The target is an acetyltransferase from Bacillota: MEYKEGKNRIYAVNDEGTEVGEVTFVPTGEDMFIIDHTGVDDVARGQGIAQELVKRAVEKAKTEGKKIIPLCPFAKSEFSKKPEYQAVQADK

The starting binder is a nanobody, numbered sequentially along its chain: QVQLQESGGGLVQAGGSLRLSCAVSGIIFSDYNMYWYRQAPGKQRELVAIIATDGIAFYADSAKGRFTISRDNTKNTVYLQMDNLKPEDTAVYYCNAKEELNEYWGQGTQVTVSS

A model of the two together, with the target as the first chain:
């Protein structure tokens, strides 16, 4: 599984070159972005892809000095479970 | 064929109100997050508001307290109620629908706020 960055997204590509999941962002303000969607194709579920996508979004925020607003339900759940993600969360 | 059609724009005096609508066809509307963006001349397109599939809304700082996003899944329509309008709200307003790997945009509706 390979993870790639696109314009306002990070996406997962399987060994066959097929995109099977993504996390998408909406920039807001100068130093924040919203995670507005996290999705994984049904056939690729259960492999930790969505968790890895959100993890990479958190790493992106740290590298860019930005904060995250986790809007989508999956991202909200991940931020609630993982205190280390809360370091980049805008206004808990 | 997927269509997003905005309406409700126009000329309004500062302090006034407008309600934008975006009628959506060709998708399962309830599966899509719905967005309002705007773009003023010479500026980048910017987020105004989001309403998620579960009905939770988010507002950009420029919209907080003045704008309200809502959706009616029985009419496949998203709305933006804009109150206390200011000249800086003058822009083309775009409706956007996004789920999983699919994203669609409307043609835009002009909002002009005179001082």
């Amino acid at each position: 599984m390979e993870y790639k960055e696109g314009k306002n997204r990070i996406y997962a590509v399987n060994d066959e070159g097929t995109e099977v999941g993504e996390v998408t962002f909406v920039p807001t303000g100068e130093d924040m972005f919203i995670i507005d969607h996290t999705g994984v194709d049904d056939v690729a579920r259960g492999q930790g892809i969505a968790q890895e996508l959100v993890k990479r979004a958190v790493e992106k925020a740290k590298t860019e000095g930005k904060k995250i607003i986790p809007l989508c339900p999956f991202a909200k759940s991940e931020f609630s479970k993982k205190p280390e993600y809360q370091a980049v969360q805008a206004d808990k | 064929q997927v269509q997003l059609q905005e309406s409700g724009g126009g000329l309004v005096q500062a302090g006034g109100s407008l309600r934008l609508s975006c009628a959506v066809s060709g998708i399962i509307f309830s599966d899509y997050n719905m967005y309002w963006y705007r773009q003023a001349p010479g500026k980048q397109r910017e987020l105004v508001a989001i309403i998620a599939t579960d009905g939770i809304a988010f507002y950009a700082d420029s919209a907080k307290g003045r704008f309200t996003i809502s959706r009616d899944n029985t009419k496949n329509t998203v709305y933006l109620q804009m109150d206390n309008l200011k000249p800086e709200d003058t822009a083309v307003y775009y409706c956007n629908a996004k789920e999983e790997l699919n994203e669609y945009w409307g043609q835009g509706t002009q909002v002009t706020v005179s001082s």

All structures here are computer models of the complex, and the binding outcomes drawn from them are predictions, not measurements.

Can A52G, in the binder's CDR2 loop, be regarded as beneficial for engagement of the target? No, it is predicted to be detrimental. A52 has no stable contact with the target, yet with glycine there the model cannot place the binder reliably. Glycine can loosen a loop, but the contacts do not explain this result. The starting design remains the incumbent, the best design so far.

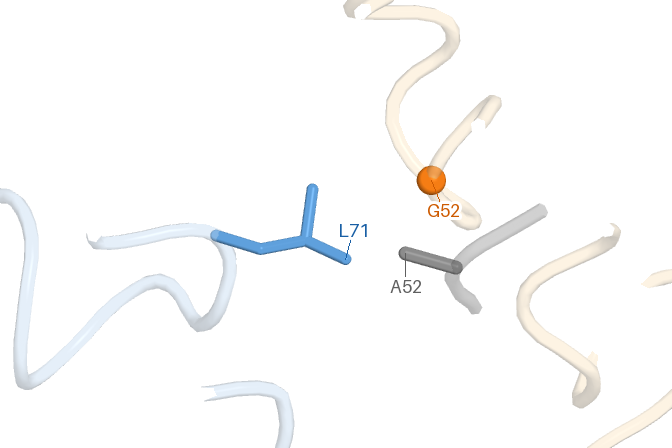
A52G near target L71, with the old side chain in gray, the new in orange and the target in blue. In every panel, a dashed line is a polar contact in that particular model; only those that persist from model to model count as bonds in the text.

Will the target be bound less tightly after I56D, in CDR2? No, far more tightly, the model predicts. I56 only grazes target L71 and K76, whereas D56 packs against L71 and forms salt bridges with target K76 and K92. A carboxylate appears to suit this pair of positive charges much better than a hydrocarbon does.

Nearby, binder D54 gains a salt bridge to target K76, binder A57 a backbone hydrogen bond to target K92, and binder F58 a contact with target T28. This variant becomes the incumbent.

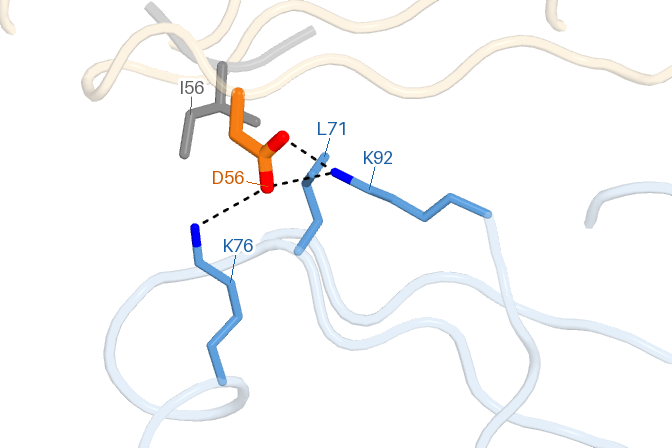
I56D beside target L71, K76 and K92.

Does A52G/E100G, spanning CDR2 and CDR3, leave the binder's affinity intact? No, predicted affinity actually increases. Binder position 52 loses its light touch on target L71. E100 rested against target H37, while G100 only brushes H37 and target E22.

Removing a negative charge near acidic target residues may help. However, E100G is not tested alone, and A52G alone was tested before D56 was present, so neither edit can take the credit. Both are carried forward.

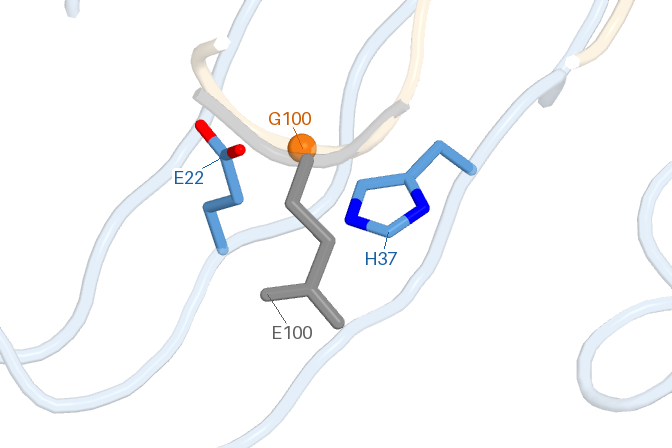
E100G with target E22 and H37.

Can F58Y, in CDR2, be regarded as beneficial for engaging the target? No, it is inconsequential in the prediction. Both rings lie against target T28, I34 and I69, and the tyrosine hydroxyl adds a hydrogen bond to T28. That bond may do little more than repay the cost of taking the hydroxyl out of water. The incumbent keeps F58.

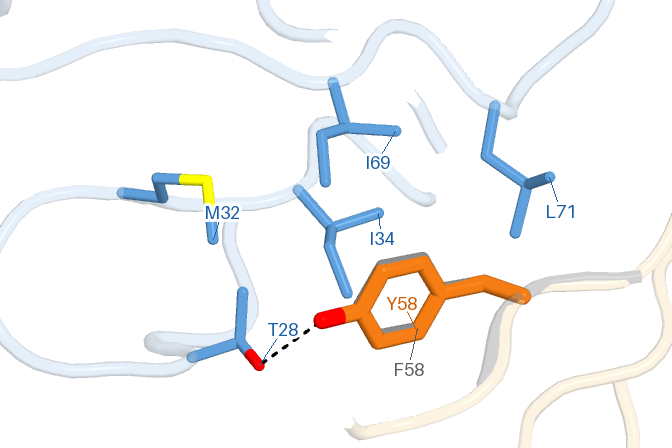
F58Y among target T28, M32, I34, I69 and L71.

Will the target be held less tightly after E99L, in CDR3? No, it is expected to be held about equally tightly. E99 makes no lasting contact, and leucine only just reaches target H37. A hydrophobic side chain generally helps when it is buried, and this one seems to find little to cover. The edit is not kept.

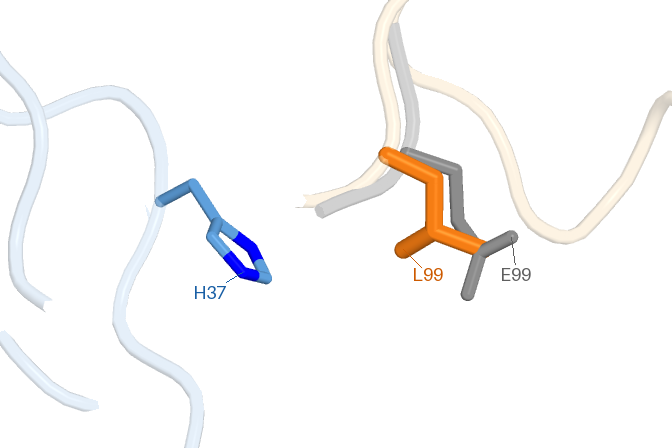
E99L near target H37.

Does D56I/F58V, in CDR2, leave affinity intact? No, computed affinity drops sharply. I56 still meets target L71 but cannot form the salt bridges to target K76 and K92. V58 contacts target I34, I69 and L71, missing target T28, which the ring reached.

The binder also shifts, losing the bridge from its D54 to target K76 and the backbone bond from its A57 to target K92. Lost charge pairing is a plausible cause, though this variant cannot separate the two edits. The incumbent stands.

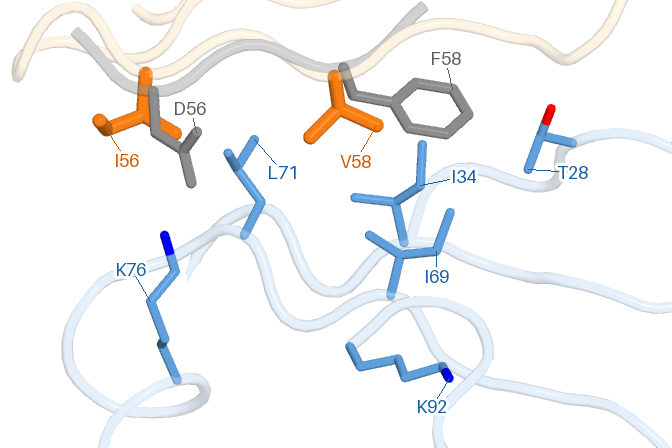
D56I/F58V with target T28, I34, I69, L71, K76 and K92.

Can Y35F/G100L, in CDR1 and CDR3, be considered beneficial for binding? No, it is predicted to be highly detrimental. Y35F removes the hydroxyl that hydrogen-bonds to target D36, and G100L puts a bulky side chain where glycine skimmed target E22 and H37. The model yields no trustworthy arrangement of the complex, so there are no new contacts to interpret, and either edit or both could be responsible. Neither is kept.

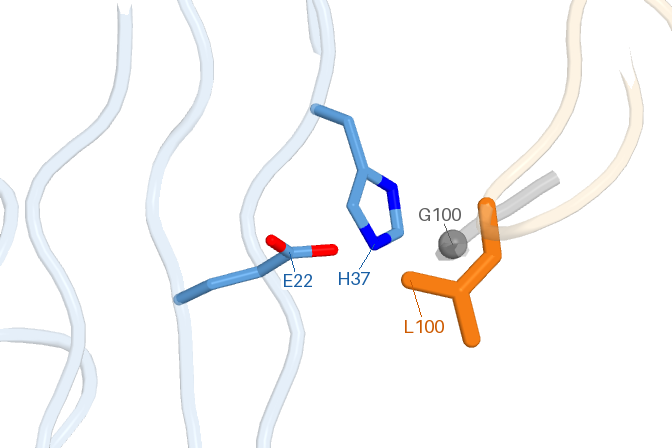
G100L with target E22 and H37.

Will the target be bound less tightly after D56Q, in CDR2? Yes, much less tightly, by prediction. Glutamine retains the packing against target L71, but a hydrogen bond to target K76 replaces the salt bridges to K76 and K92. The binder moves, its A57 loses the backbone bond to target K92, and its F58 leaves target T28. This single edit suggests that position 56 needs negative charge beyond mere polarity, although glutamine's extra length may also matter. D56 stays.

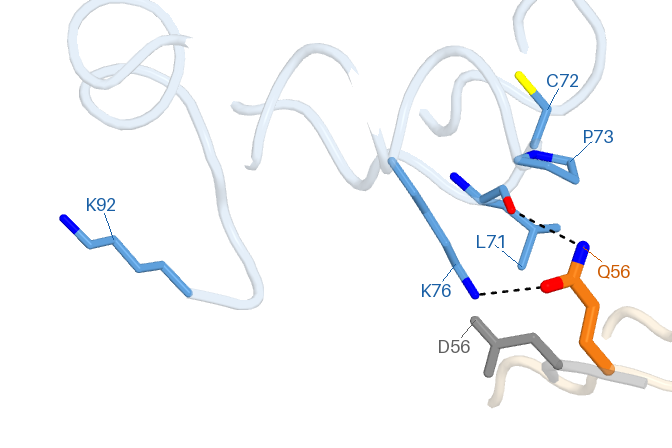
D56Q beside target L71, C72, P73, K76 and K92.

Does I50V, in CDR2, leave the binder's affinity intact? Yes, modelled affinity is essentially intact. I50 sits against target I34 and L71, which the shorter valine scarcely reaches.

Elsewhere, binder N33, Y35 and framework L47 gain packing with target L71, V26 and T28, respectively. Meanwhile binder Y35 loses its hydrogen bond to target D36, binder D56 its contact with target L71, and binder A57 its bond to target K92. These gains and losses may roughly cancel, and the incumbent keeps I50.

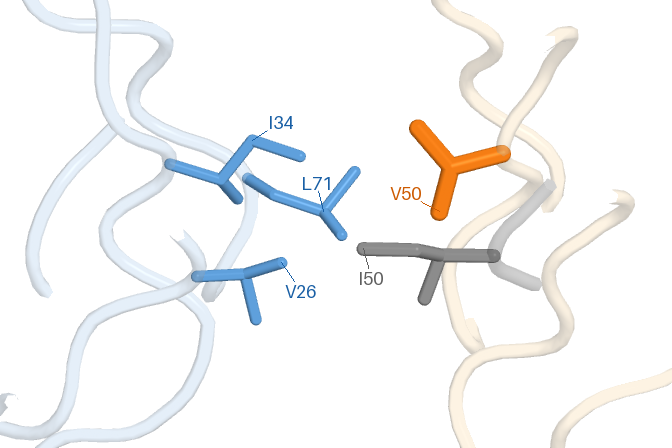
I50V with target V26, I34 and L71.

Can Y35I, in CDR1, be regarded as beneficial for engagement of the target? Yes, it is predicted to be beneficial. Tyrosine's hydrogen bond to target D36 gives way to isoleucine packing against target V26, on a strand. Binder K98 also settles against V26, while binder I50 loses contact with target I34. Covering the nonpolar valine appears to be worth more than the old hydrogen bond. This variant becomes the incumbent.

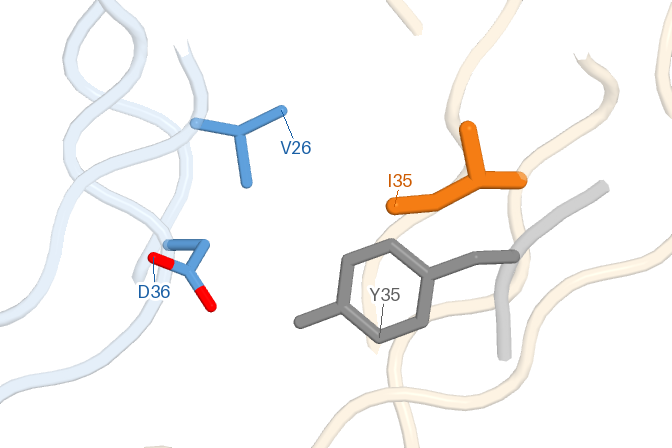
Y35I with target V26 and D36.

Will the target be bound less tightly after L101I, in CDR3? No, about equally tightly in the model. Leucine and isoleucine both lean on target R9, whose long side chain offers nonpolar surface as well as charge. The contact seems indifferent to where the binder's side chain branches. L101 is retained.

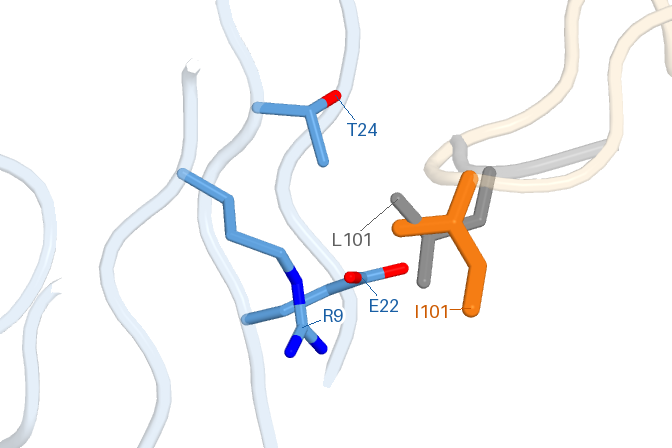
L101I near target R9, E22 and T24.

Does F58V, in CDR2, leave affinity intact when made alone? Yes, predicted affinity is about the same. Valine preserves the packing against target I34 and I69 and exchanges target T28 for K92. Since phenylalanine, tyrosine and valine all serve here, hydrophobic contact with these strand residues seems sufficient, with or without a ring. The incumbent is unchanged.

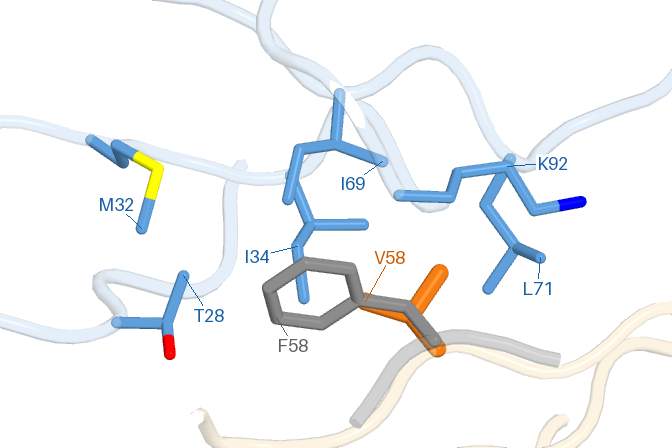
F58V among target T28, M32, I34, I69, L71 and K92.

Can A57G, in CDR2, be counted as beneficial for binding? No, it is computed to be inconsequential. In the incumbent, A57 makes only glancing contact with target L71 and K92, and glycine does the same. The methyl group apparently contributes little, and the edit is not carried forward.

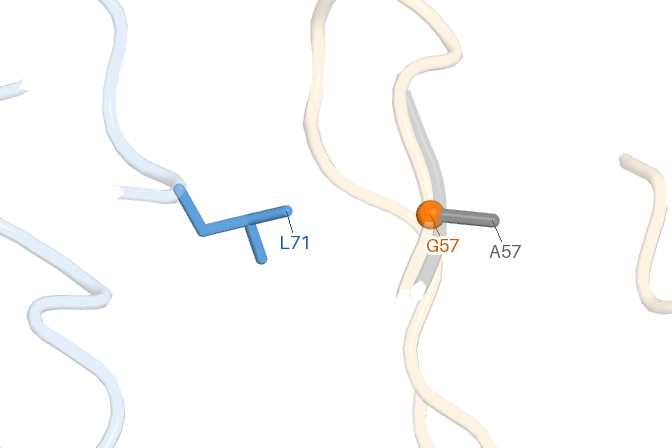
A57G near target L71.

Will the target be held less tightly after A57T, at the same position? No, about equally tightly, the model predicts. In place of alanine's faint contacts, T57 makes a backbone hydrogen bond to target K92. Alanine made that bond in earlier variants, so it does not require threonine, and regaining it brings no evident advantage. A57 stays.

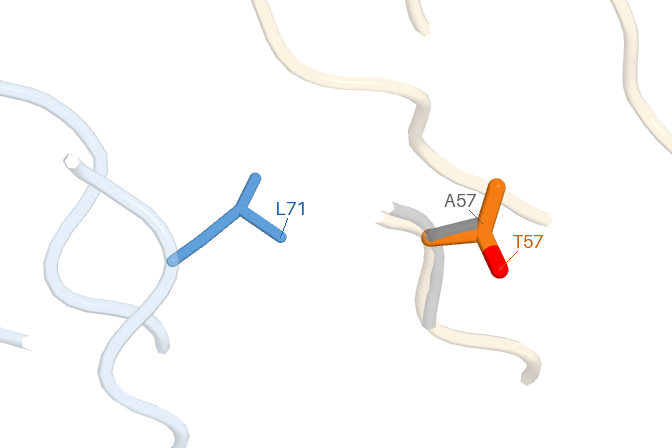
A57T near target L71.

Does G52W/L101G, in CDR2 and CDR3, leave affinity intact? No, predicted affinity falls steeply. Where G52 hardly touched target L71, tryptophan presses against target I69, L71 and K76 and hydrogen-bonds to the L71 backbone. G101 gives up leucine's contact with target R9.

The binder repositions: its N33 trades a hydrogen bond to the backbone of target D36 for one to that of L71, and its N33 and I35 now pack against L71. Binder D56 loses its packing with L71, and binder F58 with target T28. The large ring may displace the binder, the loss of leucine may release CDR3, or both. Neither edit is kept.

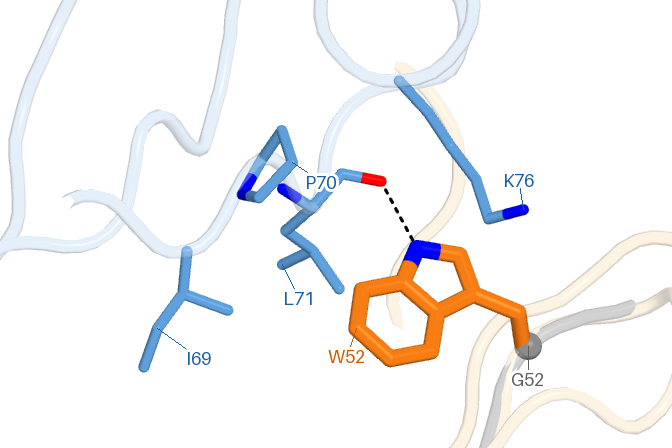
G52W with target I69, P70, L71 and K76, the old binder overlaid on the new pose.

Can D56I/F58V be regarded as beneficial now that the incumbent carries I35? No, it is predicted to be detrimental. I56 keeps contact with target L71 but forfeits the salt bridges to target K76 and K92. V58 holds only target I69, losing T28 and I34. Because F58V alone made little difference to this same incumbent, the loss points to D56I, by itself or in combination with the smaller valine. The incumbent stands.

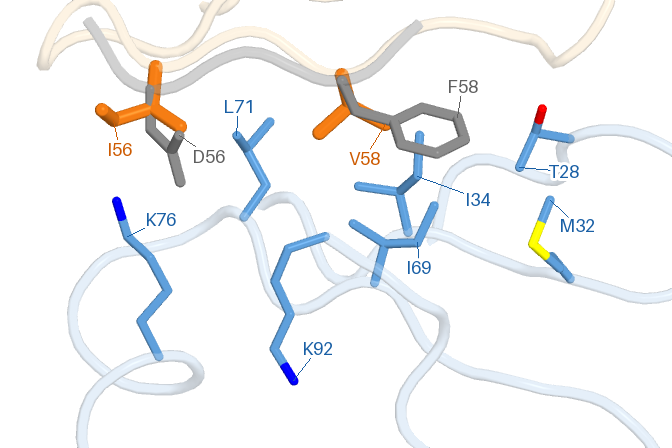
D56I/F58V with target T28, M32, I34, I69, L71, K76 and K92.

The best design overall carries Y35I/A52G/I56D/E100G, has a confidently modelled interface and is predicted to bind far better than the start: QVQLQESGGGLVQAGGSLRLSCAVSGIIFSDYNMIWYRQAPGKQRELVAIIGTDGDAFYADSAKGRFTISRDNTKNTVYLQMDNLKPEDTAVYYCNAKEGLNEYWGQGTQVTVSS

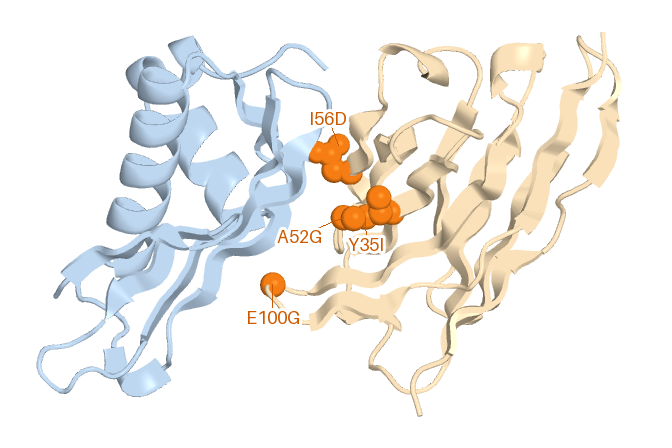
The final complex, with the target in pale blue, the binder in pale orange and the side chains that differ from the start as orange spheres.

The predictions favor, above all, negative charge in CDR2: binder D56 pairs with target K76 and K92, and binder D54 also bridges to K76. Around this they favor hydrophobic contact, with binder I35 on target V26, binder I50 on target L71, binder F58 on target T28, I34 and I69, and binder L101 on target R9. Valine is tolerated at 50, tyrosine or valine at 58, and isoleucine at 101. Binder N33 and K98 engage target D36 through its backbone and its charge, respectively, though neither is tested by an edit.

Glycines at binder positions 52 and 100 are favored as a pair, while the edits tried at 57 and 99 add nothing. The predictions argue against a neutral residue at 56, whether polar or hydrophobic. They also caution against bulk at 52 or 100 and against removing the side chain at 101, although that evidence comes only from paired edits.